# Mutating a minibinder against a Desulfomicrobiaceae protein

The target is a pyridoxamine 5'-phosphate oxidase putative domain-containing protein from Desulfomicrobiaceae.

Target sequence: MSDFVDTDVRTRALALMGAERSAVLALCHEGRPRCFQMAVALEAEGRRVYLATSQDSSKYSMLLACPWVCLFFSTARNRDSDPQHAATLEVQGVIEPVAGAHKLQARQLLVARHGALEQFLCNPGTRILAVRMTRLVLTERFQQVAVLDVDS

Starting binder: MSNLYSILARNKALAKLFLKMAKDYEKKLREIVKEKGFSDDPEEVDEYIDEKMDEFPILFRQIYIN

Folding the sequences together gives this model.
């Protein structure tokens, strides 16, 4: 077995993404990193993570220029015990548009996790996007790291 | 003042029906567009379909909630 527990790693990563309602979106703009706190929702099939932004935002224009991104999830809550018990997940991926029935599903999933966002998510100027996962890096407990390549 | 998506969040069976019917609605729209020769440009077709898909939540709410 390459990672001898690949299915366990994927299951734990998906569980973390299902439990954490927000993530940090990291993107590259003109060769420099930028980070934004984002409300997110995991796709039902577990291949993509949905998010939304206004078509007028600088964030949206940056994503169109360079769609390669990272989403960072953490269970840490600024507690002394976090180094031993918290987990983090780096989701490397590519921004993709979401249209049609999948747009309606994404909106539903985002509202289910973020009820206060319903009006924003239904505005005509709001673009729903997906991060297609290409690589997962899960760190659990004290520095126990697992890596899963999704595209193979 | 419609709370459609909040209602779907509280009712998983209804949310599954919503998605199934949204997919069926999109499929029917694409069949109609193809049969009528609306456009040969896939991007133009996708934009038209996506715009029309926003009508589906309204119809769904009327039929299955109201």
């Amino acid at each position: 077995m390459s990672d001898f527990v690949d299915t366990d790693v994927r299951t734990r990563a998906l569980a973390l993404m299902g439990a954490e309602r927000s993530a940090v979106l990291a993107l590259c703009h003109e060769g420099r990193p930028r980070c934004f706190q984002m409300a997110v929702a995991l796709e039902a099939e577990g291949r993509r993570v949905y998010l939304a932004t206004s078509q007028d935002s600088s964030k949206y224009s940056m994503l169109l220029a360079c769609p390669w991104v990272c989403l960072f999830f953490s269970t840490a809550r600024n507690r002394d015990s976090d180094p031993q018990h918290a987990a983090t997940l780096e989701v490397q991926g590519v921004i993709e548009p979401v249209a049609g029935a999948h747009k309606l599903q994404a909106r539903q999933l985002l509202v289910a996790r973020h009820g206060a966002l319903e009006q924003f998510l239904c505005n005509p100027g709001t673009r729903i996007l997906a991060v297609r996962m290409t690589r997962l890096v899960l760190t659990e407990r004290f520095q126990q790291v697992a890596v899963l390549d999704v595209d193979s | 003042m419609s709370n459609l998506y909040s209602i779907l969040a509280r009712n998983k069976a209804l949310a599954k029906l919503f998605l199934k019917m949204a997919k069926d609605y999109e499929k029917k729209l694409r069949e109609i567009v193809k049969e009528k020769g609306f456009s040969d440009d896939p991007e133009e077709v996708d934009e038209y379909i996506d715009e029309k898909m926003d009508e589906f939540p309204i119809l769904f709410r009327q039929i299955y909630i109201n």

Every structure and binding outcome here is a computer prediction, with nothing measured experimentally.

## Round 1: Tyr5Met and Ala22Val

Can methionine and valine serve here? Binder Tyr5 hydrogen-bonds to target Arg107 and Glu118 and nestles among Gln108, Val111 and Cys122; binder Ala22 touches target Ala101.

Result: Predicted affinity falls sharply, and no reliable pose emerges. Methionine lacks tyrosine's ring and hydroxyl, but either mutation could be responsible.

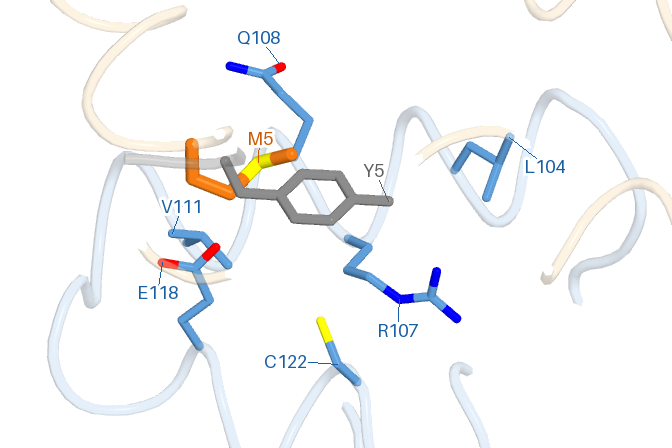
Tyr5Met overlaid on the parent pose near target Arg107, Val111 and Glu118, with the old side chain gray, the new orange and target residues blue. Each close-up shows one of several predicted models, with close polar atoms joined by dashes; some don't hold up in repeat predictions, and the text doesn't count them.

## Round 2: Asp50Glu

What does a longer acid do? Binder Asp50 forms a salt bridge with target Lys103 and a hydrogen bond with the Gly100 backbone.

Result: The variant is predicted to bind far more weakly, with an uncertain pose. The charge is unchanged, so aspartate's shorter reach probably matters.

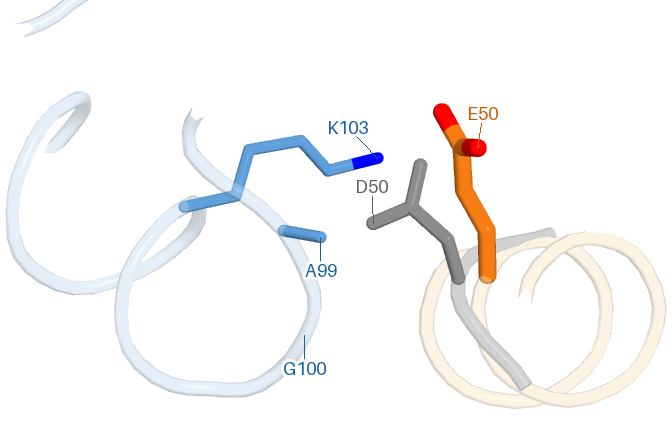
Asp50Glu overlaid on the parent pose beside target Ala99, Gly100 and Lys103.

## Round 3: Phe18Asn and Asp54Tyr

Can an aromatic ring go and another arrive? Binder Phe18 rests against target Leu104, while Asp54 forms salt bridges with target Lys103 and Arg107.

Result: This pair badly underperforms in silico and cannot be placed with confidence. Losing hydrophobic cover, negative charge or both could explain it.

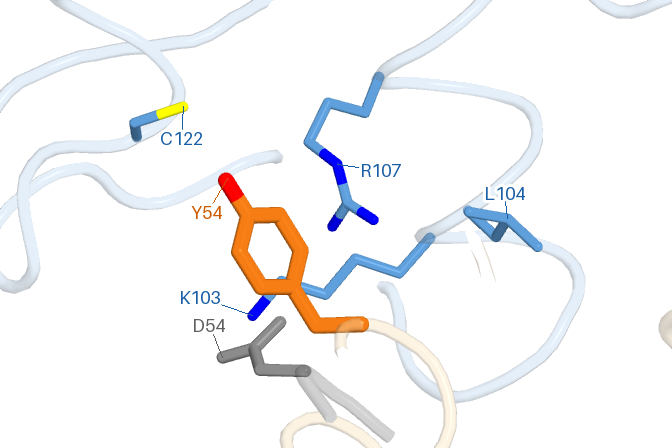
Asp54Tyr with target Lys103, Leu104, Arg107 and Cys122.

## Round 4: Leu4His and Lys23Asn

How do histidine and asparagine fare? Binder Leu4 grazes target Glu118, and Lys23 lies against target Ala101.

Result: Predicted binding weakens greatly. His4 makes a backbone hydrogen bond with Glu118, but Asn23 only brushes Ala101, and binder Tyr5 loses its hydrogen bond to target Arg107. The losses apparently outweigh the gain.

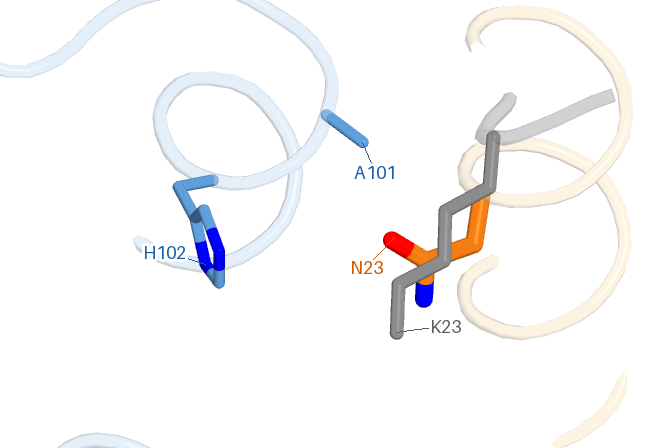
Lys23Asn beside target Ala101 and His102.

## Round 5: Ala22Phe

What happens with a ring at position 22? Binder Ala22 meets target Ala101 with just a methyl group.

Result: The variant scores far below the parent sequence in silico, with no dependable pose. The ring is probably too bulky for this spot.

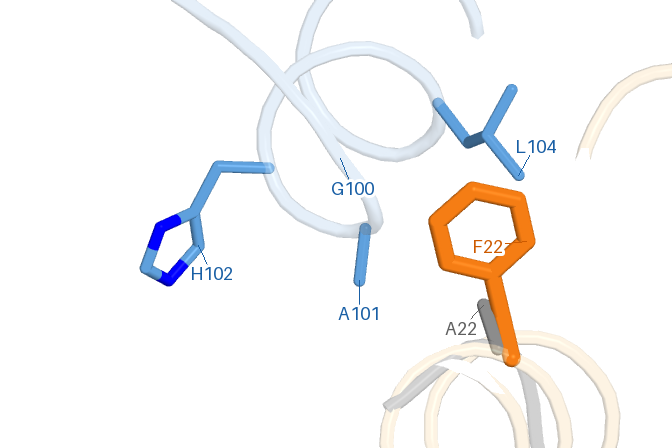
Ala22Phe overlaid on the parent pose near target Ala101 and Leu104.

## Round 6: Lys23Gly and Glu26Arg

How does the second helix take glycine and a charge reversal? Binder Lys23 touches target Ala101; Glu26 contacts target Gly100 and hydrogen-bonds to the Ala101 backbone.

Result: Much weaker binding is predicted, and the pose is unresolved. Glycine may loosen the helix, and arginine's side chain cannot accept a hydrogen bond as glutamate's does.

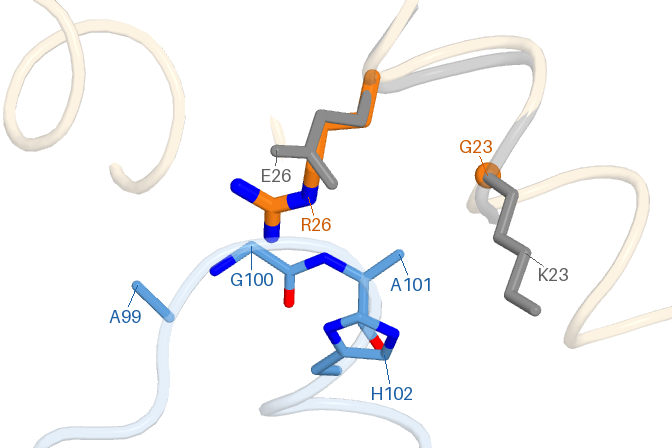
Lys23Gly and Glu26Arg overlaid on the parent pose near target Gly100 and Ala101.

## Round 7: Leu19Gln

Does a polar side chain suit position 19? Binder Leu19 leans on target Gln105.

Result: Predicted affinity decreases. Gln19 keeps that contact and adds a hydrogen bond to target Gln108, which may not repay the cost of taking an amide out of water.

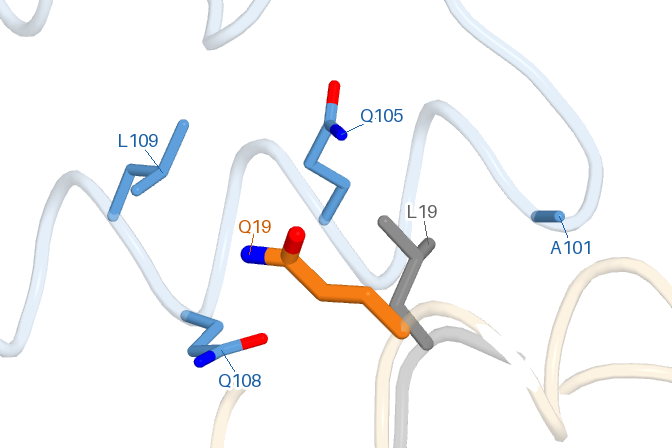
Leu19Gln with target Gln105 and Gln108.

## Round 8: Leu19Ala and Met53Pro

What about alanine and proline? Binder Leu19 touches target Gln105, and Met53 covers target Gly100 and Ala101.

Result: The pair is predicted to weaken binding severely, leaving no trustworthy pose. Both mutations remove packing surface, and proline may also distort the third helix.

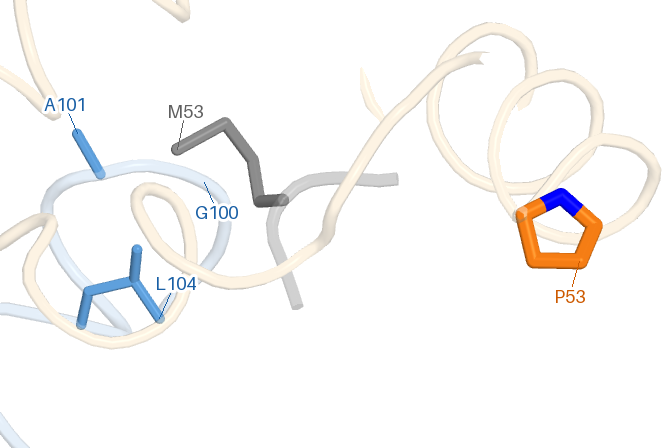
Met53Pro overlaid on the parent pose near target Gly100, Ala101 and Leu104.

## Round 9: Gln62Lys and Ile63Lys

Do positions outside the interface matter? Neither Gln62 nor Ile63, on the binder's third helix, touches the target consistently.

Result: This variant is predicted to bind more tightly and becomes the parent sequence. Neither lysine makes steady contact, while binder Ala22 and Lys23 ease away from target Ala101 and Asp50 loses packing against Lys103. The contacts do not explain the gain.

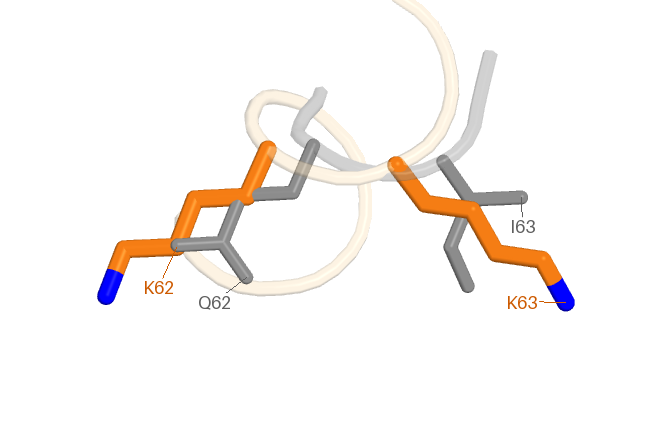
Gln62Lys and Ile63Lys, with no target residue near enough to draw.

## Round 10: Leu8Phe

How does a larger hydrophobic residue sit in the first helix? Binder Leu8 contacts target Gln108.

Result: The variant underperforms in silico. Phe8 still meets Gln108, but hydrogen bonds from binder Tyr5 and Ser6 to target Glu118 disappear, as does Tyr5's to Arg107. The ring may nudge the helix out of position.

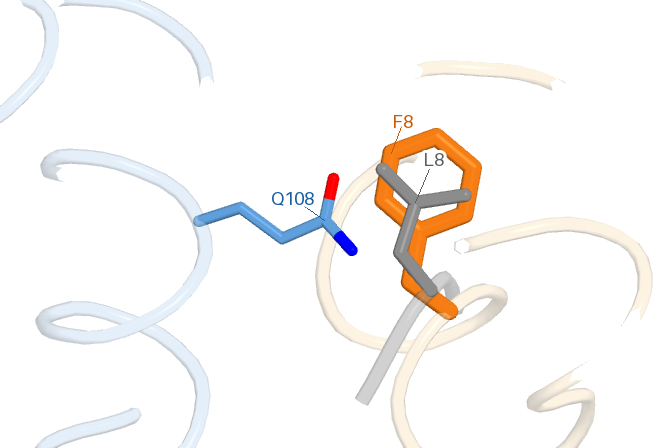
Leu8Phe beside target Gln108.

## Round 11: Met53Leu

Can leucine stand in for methionine? Binder Met53 lies across target Gly100 and Ala101.

Result: Predicted affinity drops steeply. Leu53 keeps those contacts and reaches target Leu104, but binder Asp54 loses its salt bridge to target Arg107. A branched side chain may disturb this neighbour where flexible methionine does not.

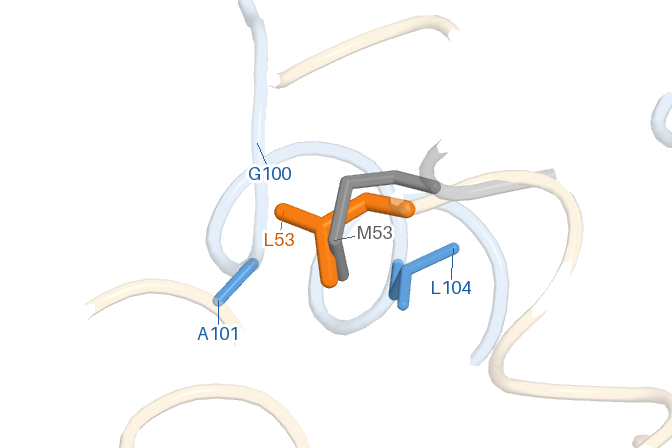
Met53Leu with target Gly100, Ala101 and Leu104.

## Round 12: Asn3Gly and Leu19Phe

What do a smaller loop residue and a larger helix residue do together? Binder Asn3 skims target Glu118, and Leu19 touches target Gln105.

Result: Predicted binding is essentially unchanged, and the parent sequence stays. Phe19 spans target Leu104, Gln105 and Gln108, but binder Phe56 loses contact with Leu104, and Tyr5 loses packing against Glu118. These shifts may cancel out.

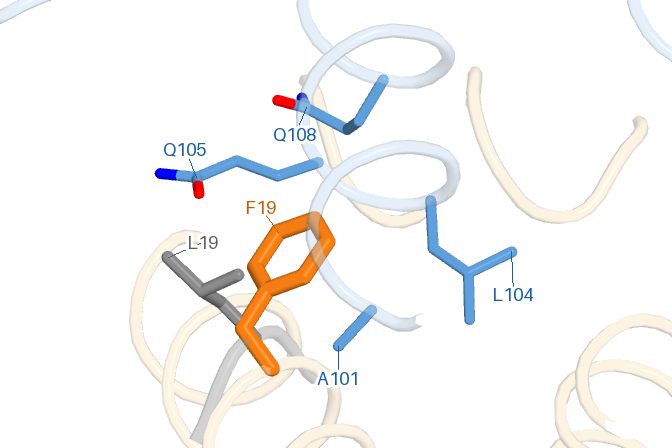
Leu19Phe with target Leu104, Gln105 and Gln108.

## Round 13: Tyr5Arg and Leu8His

Can the first helix present a more polar face? Binder Tyr5 sits amid target Arg107, Val111 and Glu118, with Leu8 against target Gln108.

Result: The pair scores far below the parent sequence in silico, and its placement is uncertain. As in round 1, losing the tyrosine is a suspect, but it is not isolated.

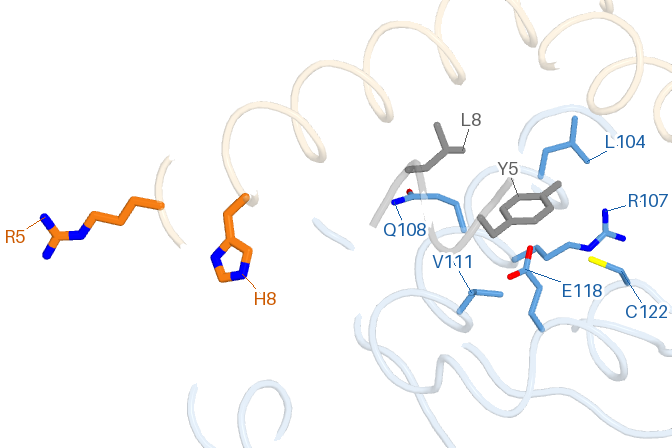
Tyr5Arg and Leu8His overlaid on the parent pose near target Arg107, Gln108 and Glu118.

## Round 14: Ala15Lys

What does a long side chain do at position 15? Binder Ala15 scarcely reaches target Gln108.

Result: The mutation is predicted to strengthen binding and joins the parent sequence. Lys15 settles against Gln108, and binder Glu26 gains packing against target Ala101. Lysine's hydrocarbon stem probably bridges the gap while its charge stays in water.

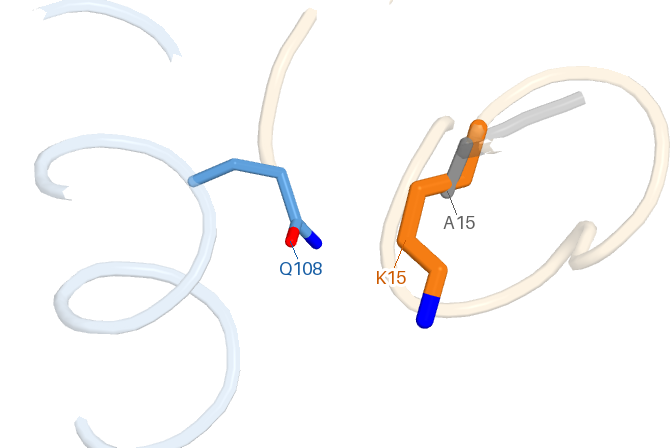
Ala15Lys beside target Gln108.

## Round 15: Ala22Met

Does a flexible side chain fit position 22? Binder Ala22 now only grazes target Ala101 and Leu104.

Result: Predicted affinity decreases. Met22 presses against both, but binder Phe18 leaves Leu104, Leu8 leaves target Gln108, and Tyr5's hydrogen bond to Arg107 breaks. As with valine and phenylalanine, extra bulk here may prevent close seating.

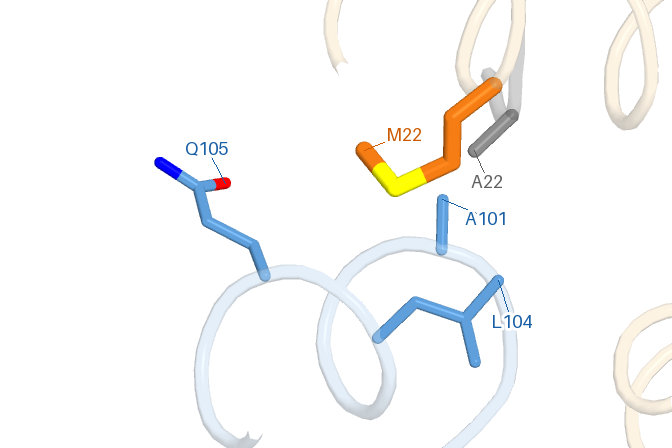
Ala22Met with target Ala101, Leu104 and Gln105.

## Round 16: Leu4Asp and Pro57Leu

How do aspartate and leucine fare here? Binder Leu4 now makes a backbone hydrogen bond with target Glu118, and Pro57 rests on target Leu104.

Result: The variant is predicted to bind much more weakly. Asp4 keeps the backbone bond, but Leu57 has no steady target contact, and binder Asp54 loses its salt bridge to target Lys103. Replacing proline may reshape the third helix, or Asp4 may repel Glu118.

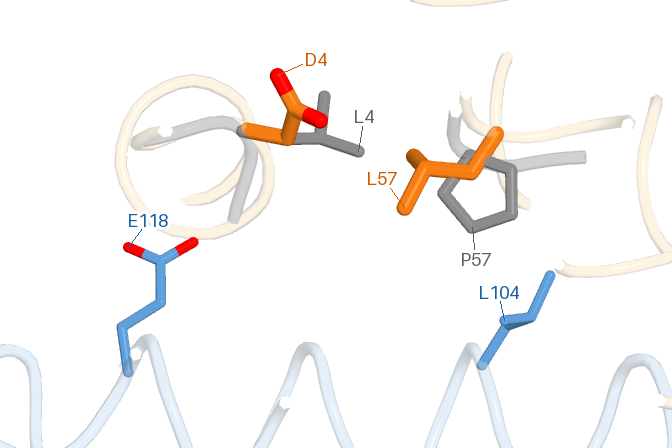
Leu4Asp and Pro57Leu with target Leu104 and Glu118.

## Round 17: Leu19Val

What does a shorter hydrophobic side chain change? Binder Leu19 still contacts target Gln105.

Result: The variant underperforms heavily in silico. Val19 keeps the contact, but binder Leu4 and Tyr5 lose their backbone hydrogen bonds with target Glu118, and Tyr5 loses its bond to Arg107. Valine, shorter and less suited to helices, may shift the binder's seating.

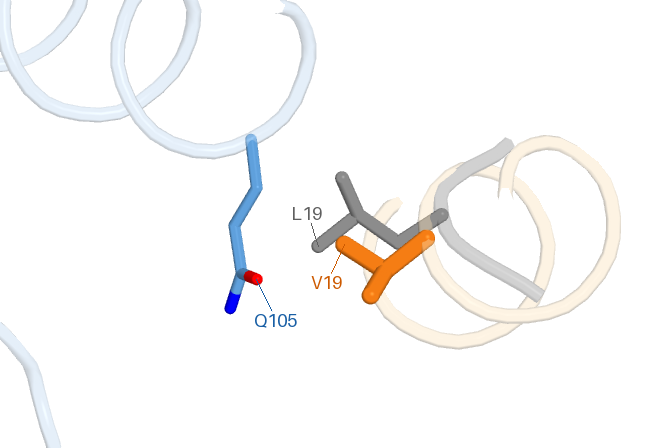
Leu19Val beside target Gln105.

## What this target wants

The best design, from round 14, carries Ala15Lys, Gln62Lys and Ile63Lys. It is predicted to bind far more tightly than the starting binder, with a confidently modelled interface.

Final binder: MSNLYSILARNKALKKLFLKMAKDYEKKLREIVKEKGFSDDPEEVDEYIDEKMDEFPILFRKKYIN

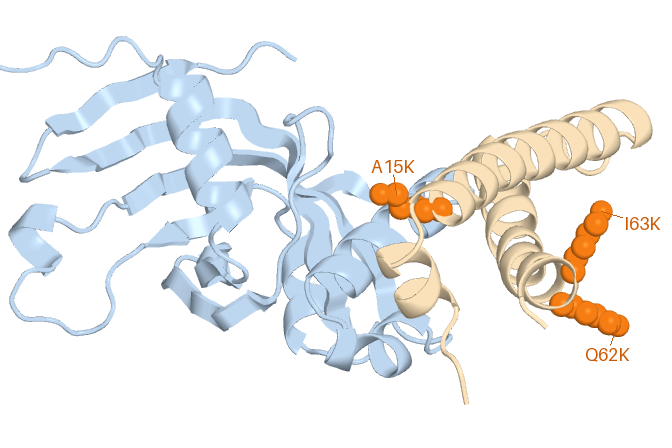
The final complex, with the target pale blue, the binder pale orange and the changed side chains as orange spheres.

The predictions favor keeping binder Tyr5, whose ring lies among target Arg107, Gln108, Val111, Glu118 and Cys122, with Leu4 and Ser6 also hydrogen-bonding to Glu118. Every posed variant that loses the Tyr5–Arg107 hydrogen bond has lower predicted affinity.

They also favor acids at binder positions 26, 50 and 54: glutamate for the target's Ala101 backbone, short aspartate for Gly100 and Lys103, and aspartate for Lys103 and Arg107. Hydrophobic Phe18, Phe56 and Pro57 cover target Leu104, while flexible Met53 covers Gly100 and Ala101. Target Gln105 suits a sizeable hydrophobic residue at binder position 19, and Gln108 suits leucine at 8 and lysine at 15. The lysines at 62 and 63 help as a pair, for reasons unknown.

The predictions disfavor bulk at binder positions 8 and 22, short or polar residues at 19, glutamate at 50 and leucine at 53. A new contact rarely pays when it costs an existing hydrogen bond or salt bridge.